Researcher: A binder has to bury greasy side chains against its target without stranding the charged and polar groups around them. That is the problem on this helix-rich site of an HTH hxlR-type domain-containing protein from Nitrososphaerota.

The target sequence is MDDGDFVIFLRMLSKKGFLETLFHINDKKDVHYNELQKYLMKKKIVSSQASVTIILNGLTNLGLLDRFIIDGKPPRTSYSISKAGKSVLTQLSNLKKTL

The starting minibinder, of 88 residues, is NMTWKEEIAERYKKQLKEEGKVEEAENASALEAFLLVLVALDEMDEEEEEEEEEEEAKMEPGQRVYNRLKREGGYTEEEKKQVYELAQ

The predicted pose of the binder on its target:
């Protein structure tokens, strides 16, 4: 990853609700979409369901979340933190200790 | 070896296919797919700002600033309370 890509990555990660969502999923392990929507909107981390979907898609596209379809009627989407996501949170915790 | 942008583009195309948008996924270049992720994030920022402006127009100044700092996070309760008083 070059410096320009890293700056873009940092901008994406700093967007409203991204880190809060990533930390929450890391704490809860596997979380269904509806549970995440309720949490994020109740905490007023975002104002709309569309923002919830954008955050979850964004973190998944960054490779920081793994998305799964769980069988059922209806099928449900679940999210868990990826290896990369866990590594990013560990490094952010280390950075916080330095600052 | 795929670049970081190409990795994002591939994940976005996978997302489109899961949503049933197979033709869009197949027609998008890697660069277009990456840039569409940026567009979606920008649209979220615009929507969230618009919602905040509508709600804040109904509040007193101190309450608006307090609520903004609460949403942003990282501020102590005393800092938020103090800015409330300064803004009134």
């Amino acid at each position: 990853m070059d410096d320009g890509d890293f700056v873009i990555f940092l901008r994406m990660l700093s967007k409203k609700g991204f880190l809060e969502t990533l930390f929450h999923i890391n704490d809860k392990k596997d979380v269904h979409y509806n549970e995440l929507q309720k949490y994020l909107m109740k905490k007023k981390i975002v104002s709309s369901q569309a923002s919830v979907t954008i955050i979850l898609n964004g973190l998944t596209n960054l490779g920081l979340l793994d998305r799964f379809i769980i069988d059922g009627k209806p099928p449900r989407t679940s999210y868990s933190i990826s290896k990369a996501g866990k590594s990013v949170l560990t490094q952010l915790s280390n950075l916080k200790k330095t600052l | 070896n795929m670049t970081w942008k190409e990795e994002i583009a591939e994940r976005y195309k996978k997302q489109l296919k899961e949503e049933g948008k197979v033709e869009e996924a197949e027609n998008a270049s890697a660069l277009e797919a990456f840039l569409l992720v940026l567009v979606a994030l920008d649209e979220m920022d615009e929507e969230e700002e618009e919602e905040e402006e509508e709600e804040e127009a109904k509040m007193e100044p101190g309450q608006r600033v307090y609520n903004r700092l609460k949403r942003e996070g990282g501020y102590t309760e005393e800092e938020k309370k103090q800015v409330y008083e300064l803004a009134q």

Modeller: All structures and changes in binding here are computed, and none is measured. The starting design has no reliable placement on the target. Each step is compared with the incumbent, the best design so far.

Researcher: What do Glu18Lys and Gln82Lys do, in binder helices 1 and 5?

Modeller: They are predicted to destabilize the complex. Both add positive charge, but with neither design reliably placed, contacts cannot explain the result.

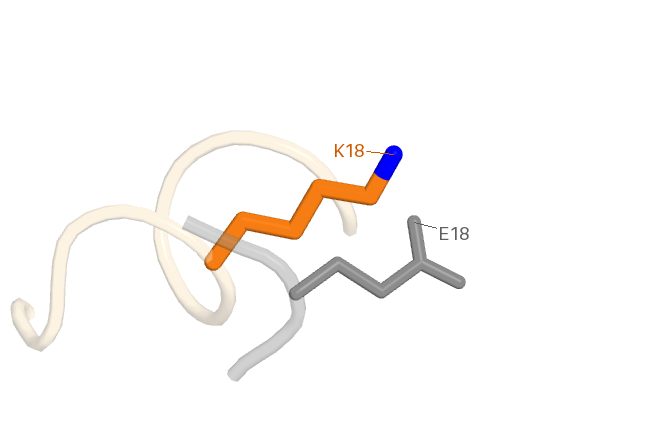
Glu18Lys, with no target residue near enough to draw; close-ups show old side chains in gray, new ones in orange and target residues in blue. Throughout, dashed lines are the polar contacts of just the one model drawn; the text counts only contacts that most of the models share.

Researcher: And Trp4Tyr in helix 1 with Val37Phe in helix 3?

Modeller: Predicted affinity is about unchanged. One aromatic ring shrinks and another is added, but the binding mode remains uncertain. The starting design stays.

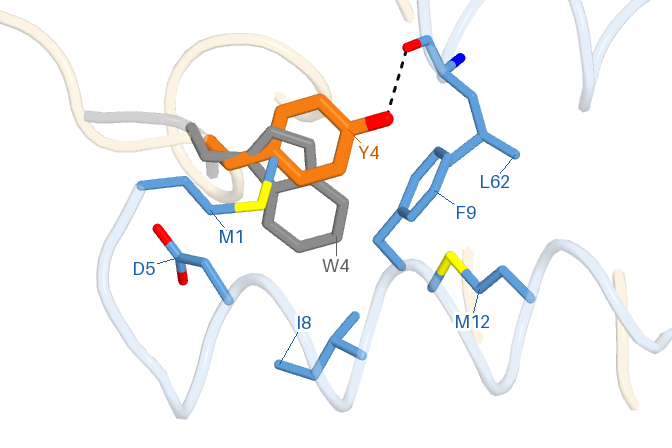
Trp4Tyr, with target Met1, Asp5, Ile8, Phe9, Met12 and Leu62.

Researcher: Suppose Trp4Tyr comes with Asp45Gln, in helix 3.

Modeller: Predicted affinity decreases. There is still no trustworthy interface to interpret, and neither substitution can be blamed alone.

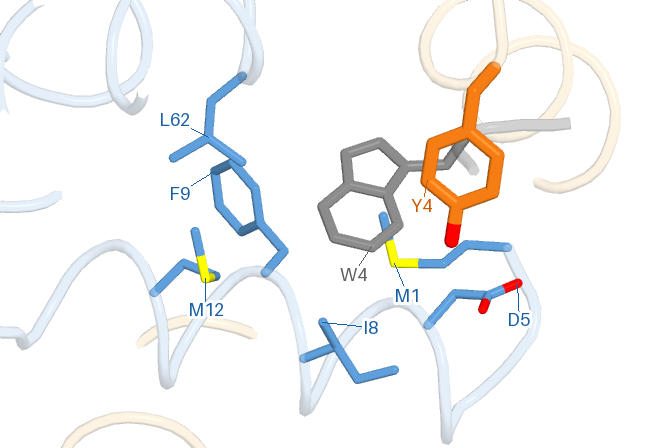
Trp4Tyr beside target residues including Asp5, Phe9 and Leu62.

Researcher: What about Arg11Tyr in helix 1 and Glu48Gly in helix 3?

Modeller: The pair is predicted to destabilize the complex and is dropped. Glycine generally weakens helices, but without a dependable pose that explanation is a guess.

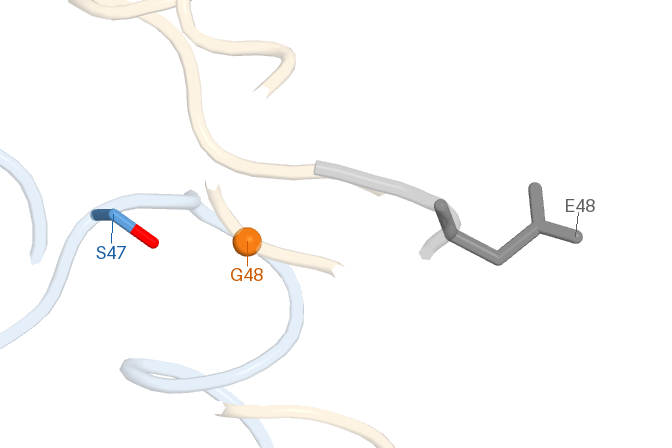
Glu48Gly near target Ser47, with the old binder laid onto the new pose.

Researcher: How does Glu51Lys fare on its own?

Modeller: It is predicted to stabilize the complex and becomes the incumbent. The binder now settles into a defined position, with Lys51 against Ser47 in a target loop. That contact seems too modest to explain the change. Lys51 lies in a very acidic stretch of helix 3, so it may also ease repulsion within the binder.

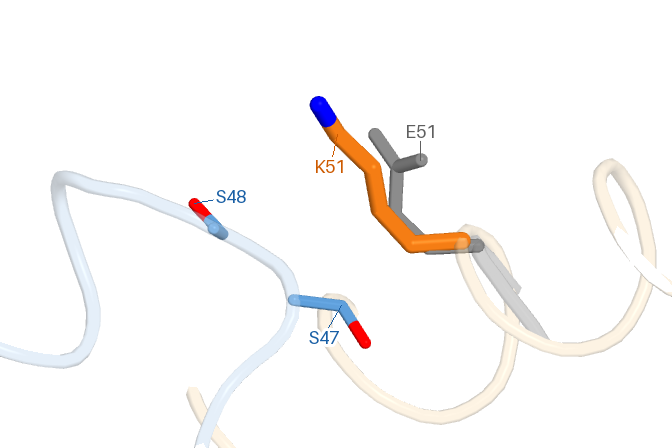
Glu51Lys, with target Ser47 and Ser48.

Researcher: What does Trp4Tyr alone do to this incumbent?

Modeller: Predicted affinity decreases sharply. Trp4 lies against target Met1, Asp5, Ile8, Phe9 and Met12, a largely nonpolar patch suited to a broad indole ring. With tyrosine, the placement becomes unreliable again. This version of the interface seems to depend on the larger ring, and Trp4 stays.

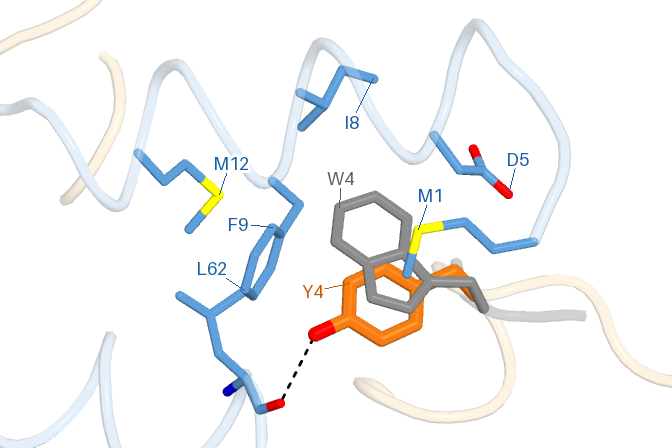
Trp4Tyr, with target residues including Met1, Ile8, Phe9 and Met12.

Researcher: Take Glu24Leu in helix 2 together with Val37Phe.

Modeller: Predicted affinity increases, and both are kept. Position 24 makes no lasting target contact either way. Val37 only grazes target Met12 and Asn61, whereas Phe37 rests against both and against Gly58, where the lack of a side chain can leave room for a ring.

Binder Phe34 also gains contact with Met12, and Asp45 reaches target Lys15 and the Lys16 backbone, though some contacts go, including binder Glu48's salt bridge to Lys16. Better filling by Phe37 is plausible, but this step does not isolate it.

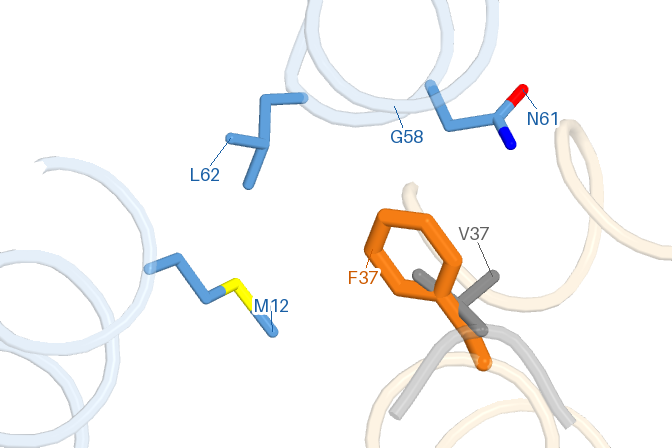
Val37Phe, with target Met12, Gly58, Asn61 and Leu62.

Researcher: What happens with Leu38Glu and Ala40Glu, both in helix 3?

Modeller: Together they are predicted to stabilize the complex, and they join the incumbent. Glu38 keeps leucine's contact with target Met12 and adds a salt bridge to target Arg11. Glu40 lies against target Ile54, which alanine hardly reaches. Glutamate's methylene groups can cover a nonpolar edge while its charge stays exposed, which may suit both positions. Elsewhere, binder Phe34 gains target Ile8, and Trp4 loses Met12.

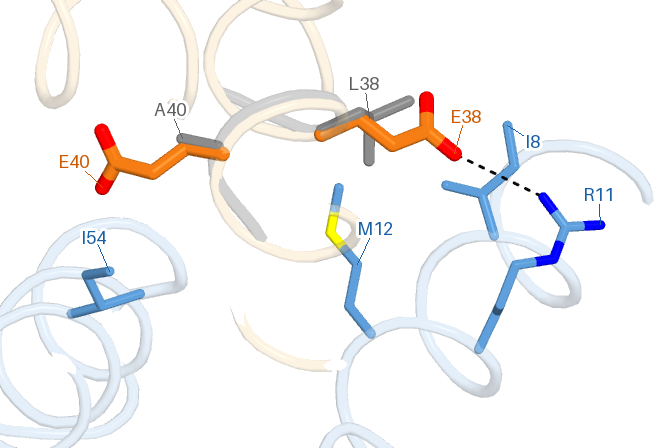
Leu38Glu and Ala40Glu, with target Ile8, Arg11, Met12 and Ile54.

Researcher: And Val39Lys with Asp45Gln, in the same helix?

Modeller: Predicted affinity increases, so both carry forward. Position 39 has no persistent target contact before or after. Gln45 keeps aspartate's hydrogen bond to the target Lys16 backbone but loses contact with Lys15, and binder Met44 leaves target Ile55. These contacts do not explain the gain. Both new residues generally favor helices more than the old ones, which might contribute.

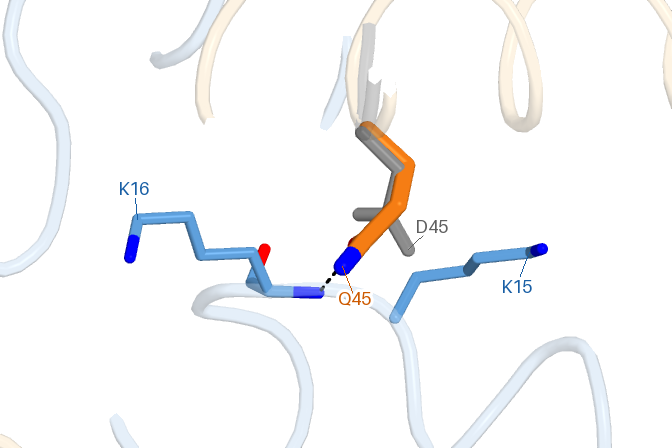
Asp45Gln, with target Lys15 and Lys16.

Researcher: What of Trp4Tyr now, with Lys81Asn in helix 5?

Modeller: Predicted affinity holds about level, so the incumbent stands. Tyr4 retains target Met1, Asp5 and Phe9 but trades Ile8 for Leu62. It hydrogen-bonds to the Leu62 backbone and, through its own backbone, to Asp5. Binder Phe37 and Leu41 lose some nonpolar contacts, while Glu38 gains a salt bridge to target Lys15. Position 81 stays out of the interface.

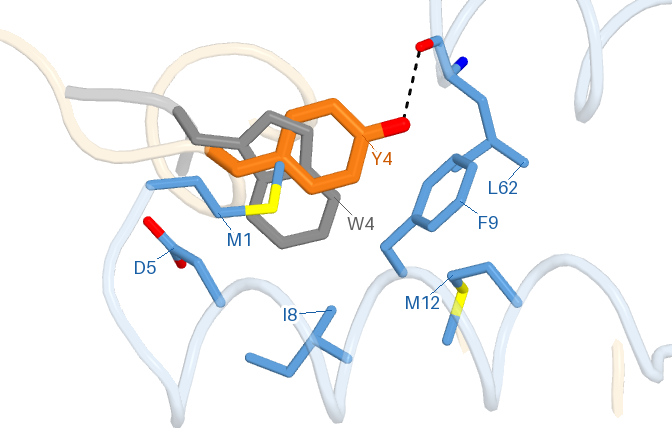
Trp4Tyr, with target residues including Asp5, Ile8 and Leu62.

Researcher: And if Trp4Tyr is paired with Glu43Lys, in helix 3?

Modeller: There is little predicted change in affinity, and neither is adopted. Tyr4 makes the same exchange of Ile8 for Leu62. Position 43 engages the target with neither charge, which may be why the reversal is tolerated.

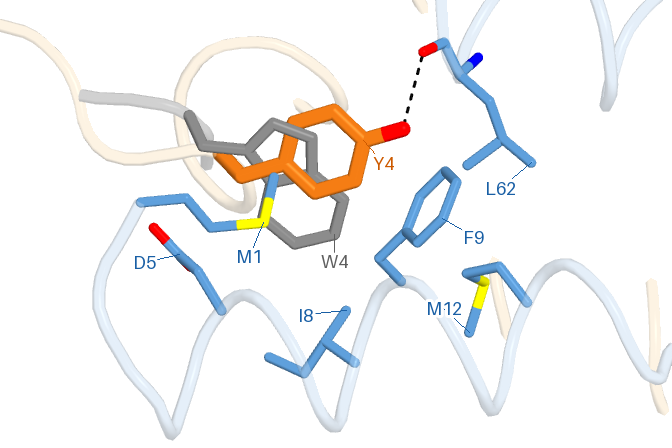
Trp4Tyr, with target residues including Met1, Phe9 and Leu62.

Researcher: How about Glu19Lys in helix 1 and Leu41Val in helix 3?

Modeller: That combination is predicted to destabilize the complex and is discarded. Position 19 only brushes target Asn57 in either form. Val41 keeps leucine's neighbors, target Met12, Lys15 and Phe18, but binder Phe34 loses Met12 and Phe37 loses Leu62, while a few contacts form elsewhere. The shorter valine may fill the space less well, although Lys19 could share the blame.

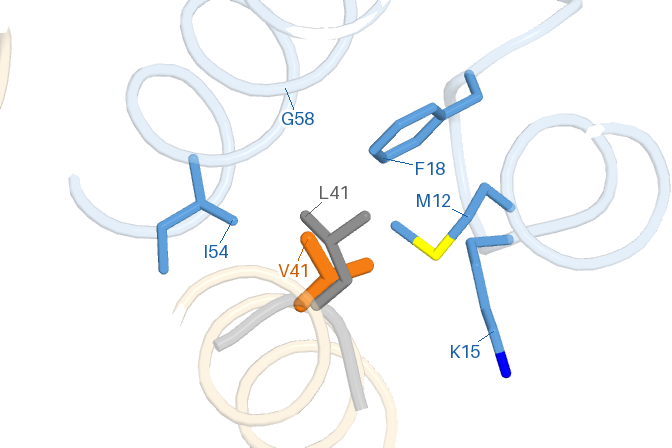
Leu41Val, with target Met12, Lys15, Phe18, Ile54 and Gly58.

Researcher: What does Trp4Tyr do by itself in the present incumbent?

Modeller: It leaves predicted affinity essentially where it is, and Trp4 remains. Tyr4 again gives up target Ile8 and bonds to Asp5 and Leu62, while binder Lys5 takes up contact with Ile8. The same substitution carries a large predicted cost just after Glu51Lys, so the later helix 3 changes may make the interface less dependent on tryptophan.

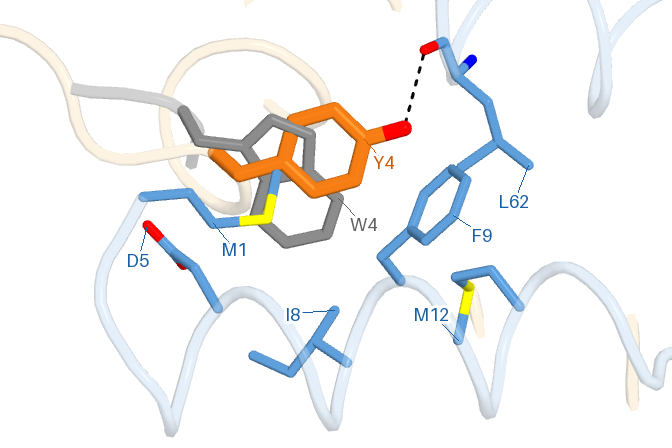
Trp4Tyr amid target Met1, Asp5, Ile8, Phe9, Met12 and Leu62.

Researcher: Consider Phe34Met with Glu40Leu, both in helix 3.

Modeller: They are predicted to destabilize the complex severely and are rejected. In the incumbent, Phe34 covers target Ile8 and Met12, and Glu40 meets Ile54. Afterwards, the binder has no credible placement. Flexible methionine may replace a rigid ring poorly, or leucine may be unsuitable at the edge; this step cannot separate them.

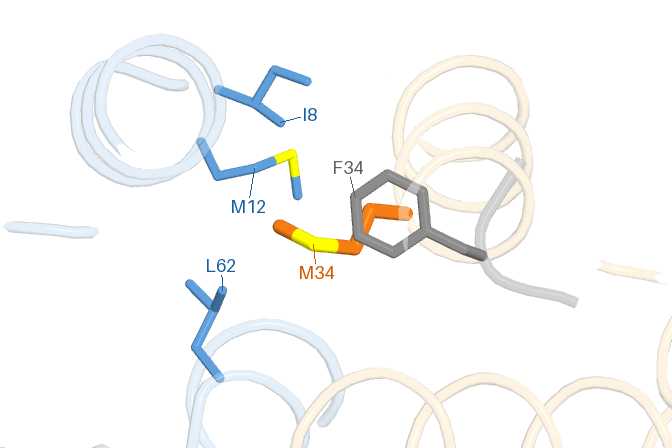
Phe34Met, with target Ile8, Met12 and Leu62.

Researcher: What does Glu48Arg do?

Modeller: Predicted affinity decreases steeply. Binder Glu48 nestles among target Lys16, Val46, Ser47 and Ser51, hydrogen-bonding to both serine side chains and the Ser47 backbone. Arg48 loses those bonds and brings positive charge close to Lys16. Binder Glu52's salt bridge to Lys16 also disappears. The site appears to need a hydrogen-bond acceptor, so Glu48 stays.

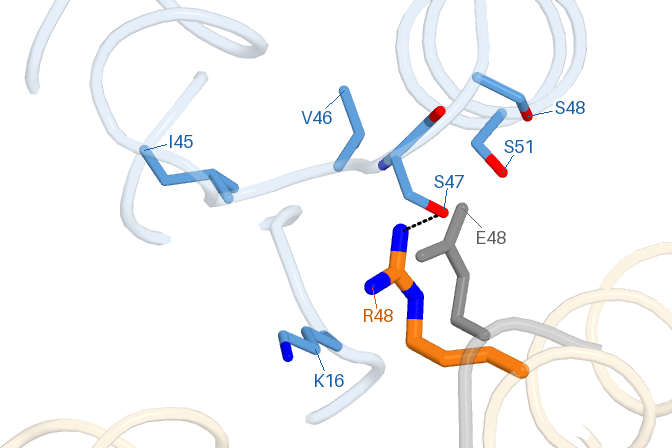
Glu48Arg, with target residues including Lys16, Val46, Ser47 and Ser51.

Researcher: And Glu48Lys?

Modeller: A large decrease in affinity is predicted here too. Lys48 finds a hydrogen bond to the target Ile45 backbone, but it loses the serine network and sits near Lys16, and the Glu52 bridge again goes. Two differently shaped cations behave alike, suggesting that charge and lost acceptors matter more than shape. The incumbent is unchanged.

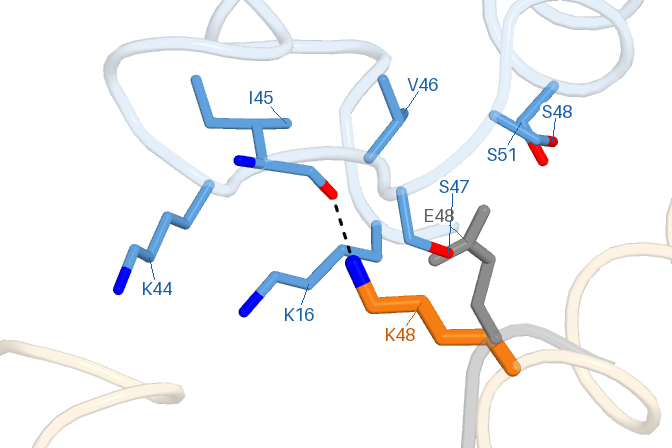
Glu48Lys, with target residues including Lys16, Ile45, Ser47 and Ser51.

Researcher: What about Glu38Lys with Glu52Val, also in helix 3?

Modeller: Predicted affinity barely moves, and the incumbent stays. Lys38 still touches target Met12 but loses the salt bridge to target Arg11. Val52 merely skims Lys16, where glutamate forms a bridge. Both bridges therefore look dispensable, perhaps because water competes for exposed charges. That also cautions against crediting the Arg11 bridge for the earlier gain from Leu38Glu and Ala40Glu.

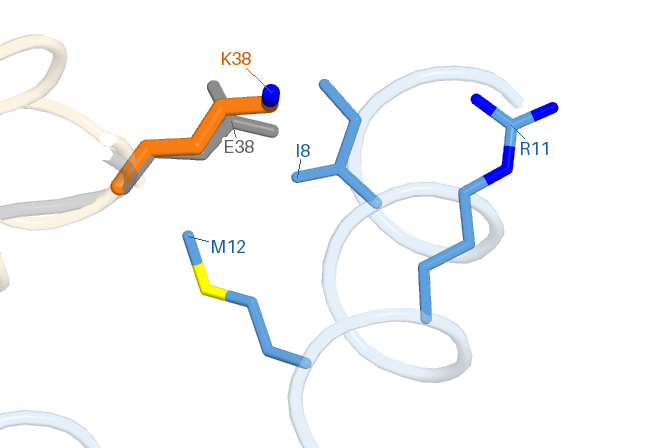
Glu38Lys, with target Ile8, Arg11 and Met12.

Researcher: How does Glu7Lys fare, in helix 1?

Modeller: Its predicted effect on affinity is negligible, and it is not kept. Neither side chain makes sustained contact with the target, consistent with a position that tolerates either charge.

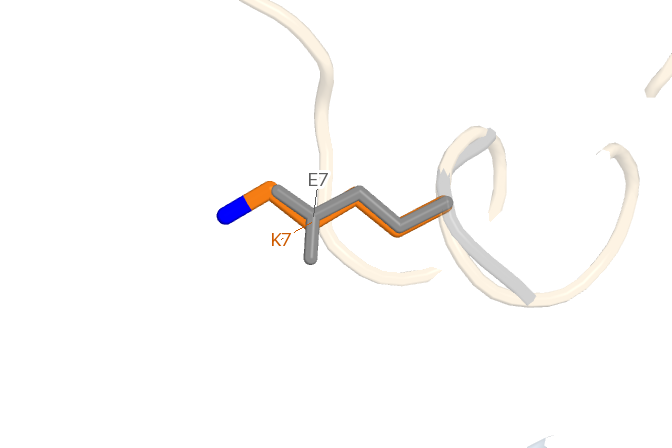
Glu7Lys, with no target residue close enough to draw.

Researcher: And Trp4Leu with Met44Glu, in helix 3?

Modeller: These are predicted to destabilize the complex greatly, and neither is retained. Leu4 touches the same target residues as tryptophan, but offers less surface. Met44 lies against target Ser51 and Ile54; Glu44 keeps both, reaches Ala50, and hydrogen-bonds to target Ser48 and Ser51. Meanwhile, binder Phe37 loses Leu62, Leu41 loses Met12 and Glu48 loses Lys16. Losing the ring or placing a charge beside Ile54 could outweigh the new bonds, but neither is isolated.

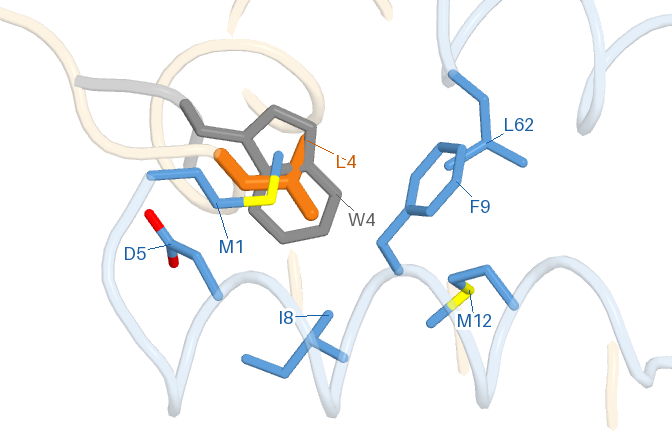
Trp4Leu, with target Met1, Asp5, Ile8, Phe9, Met12 and Leu62.

Researcher: Which design comes out best overall?

Modeller: The one carrying Glu24Leu, Val37Phe, Leu38Glu, Val39Lys, Ala40Glu, Asp45Gln and Glu51Lys. Its predicted affinity is far above that of the start, and its interface is modelled with confidence.

Its sequence is NMTWKEEIAERYKKQLKEEGKVELAENASALEAFLLFEKELDEMQEEEEEKEEEEEAKMEPGQRVYNRLKREGGYTEEEKKQVYELAQ

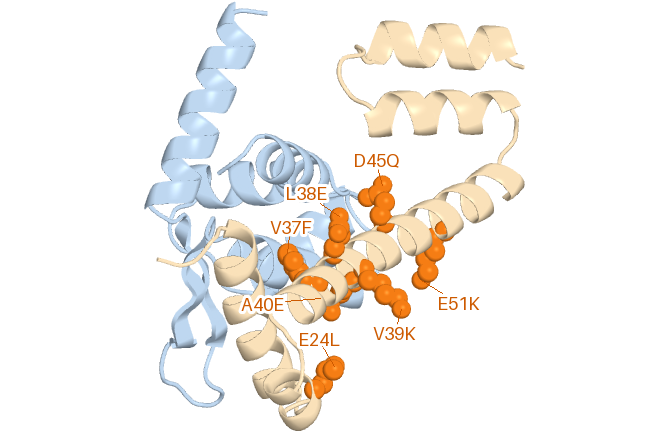
The final complex, with the target pale blue, the binder pale orange and side chains that differ from the start as orange spheres.

Researcher: What does this target want from a binder?

Modeller: The predictions favor large nonpolar side chains along its helices: binder Phe34, Phe37 and Leu41 around target Met12, and Met44 beside Ile54, although the evidence for these comes from paired substitutions. Position 4 suits an aromatic ring near target Phe9, with tryptophan the safer choice and tyrosine tolerated in the developed interface.

The clearest polar preference is binder Glu48, accepting hydrogen bonds from target Ser47 and Ser51. Binder Gln45 bonds to the Lys16 backbone, and binder Arg11 and Gln15 bond to Asn61. Lysine is favored over glutamate at binder position 51, though it has no lasting contact in the final complex, while the salt bridges from positions 38 and 52 appear optional. The predictions argue against shrinking the central nonpolar side chains and, most clearly, against positive charge at position 48 beside target Lys16.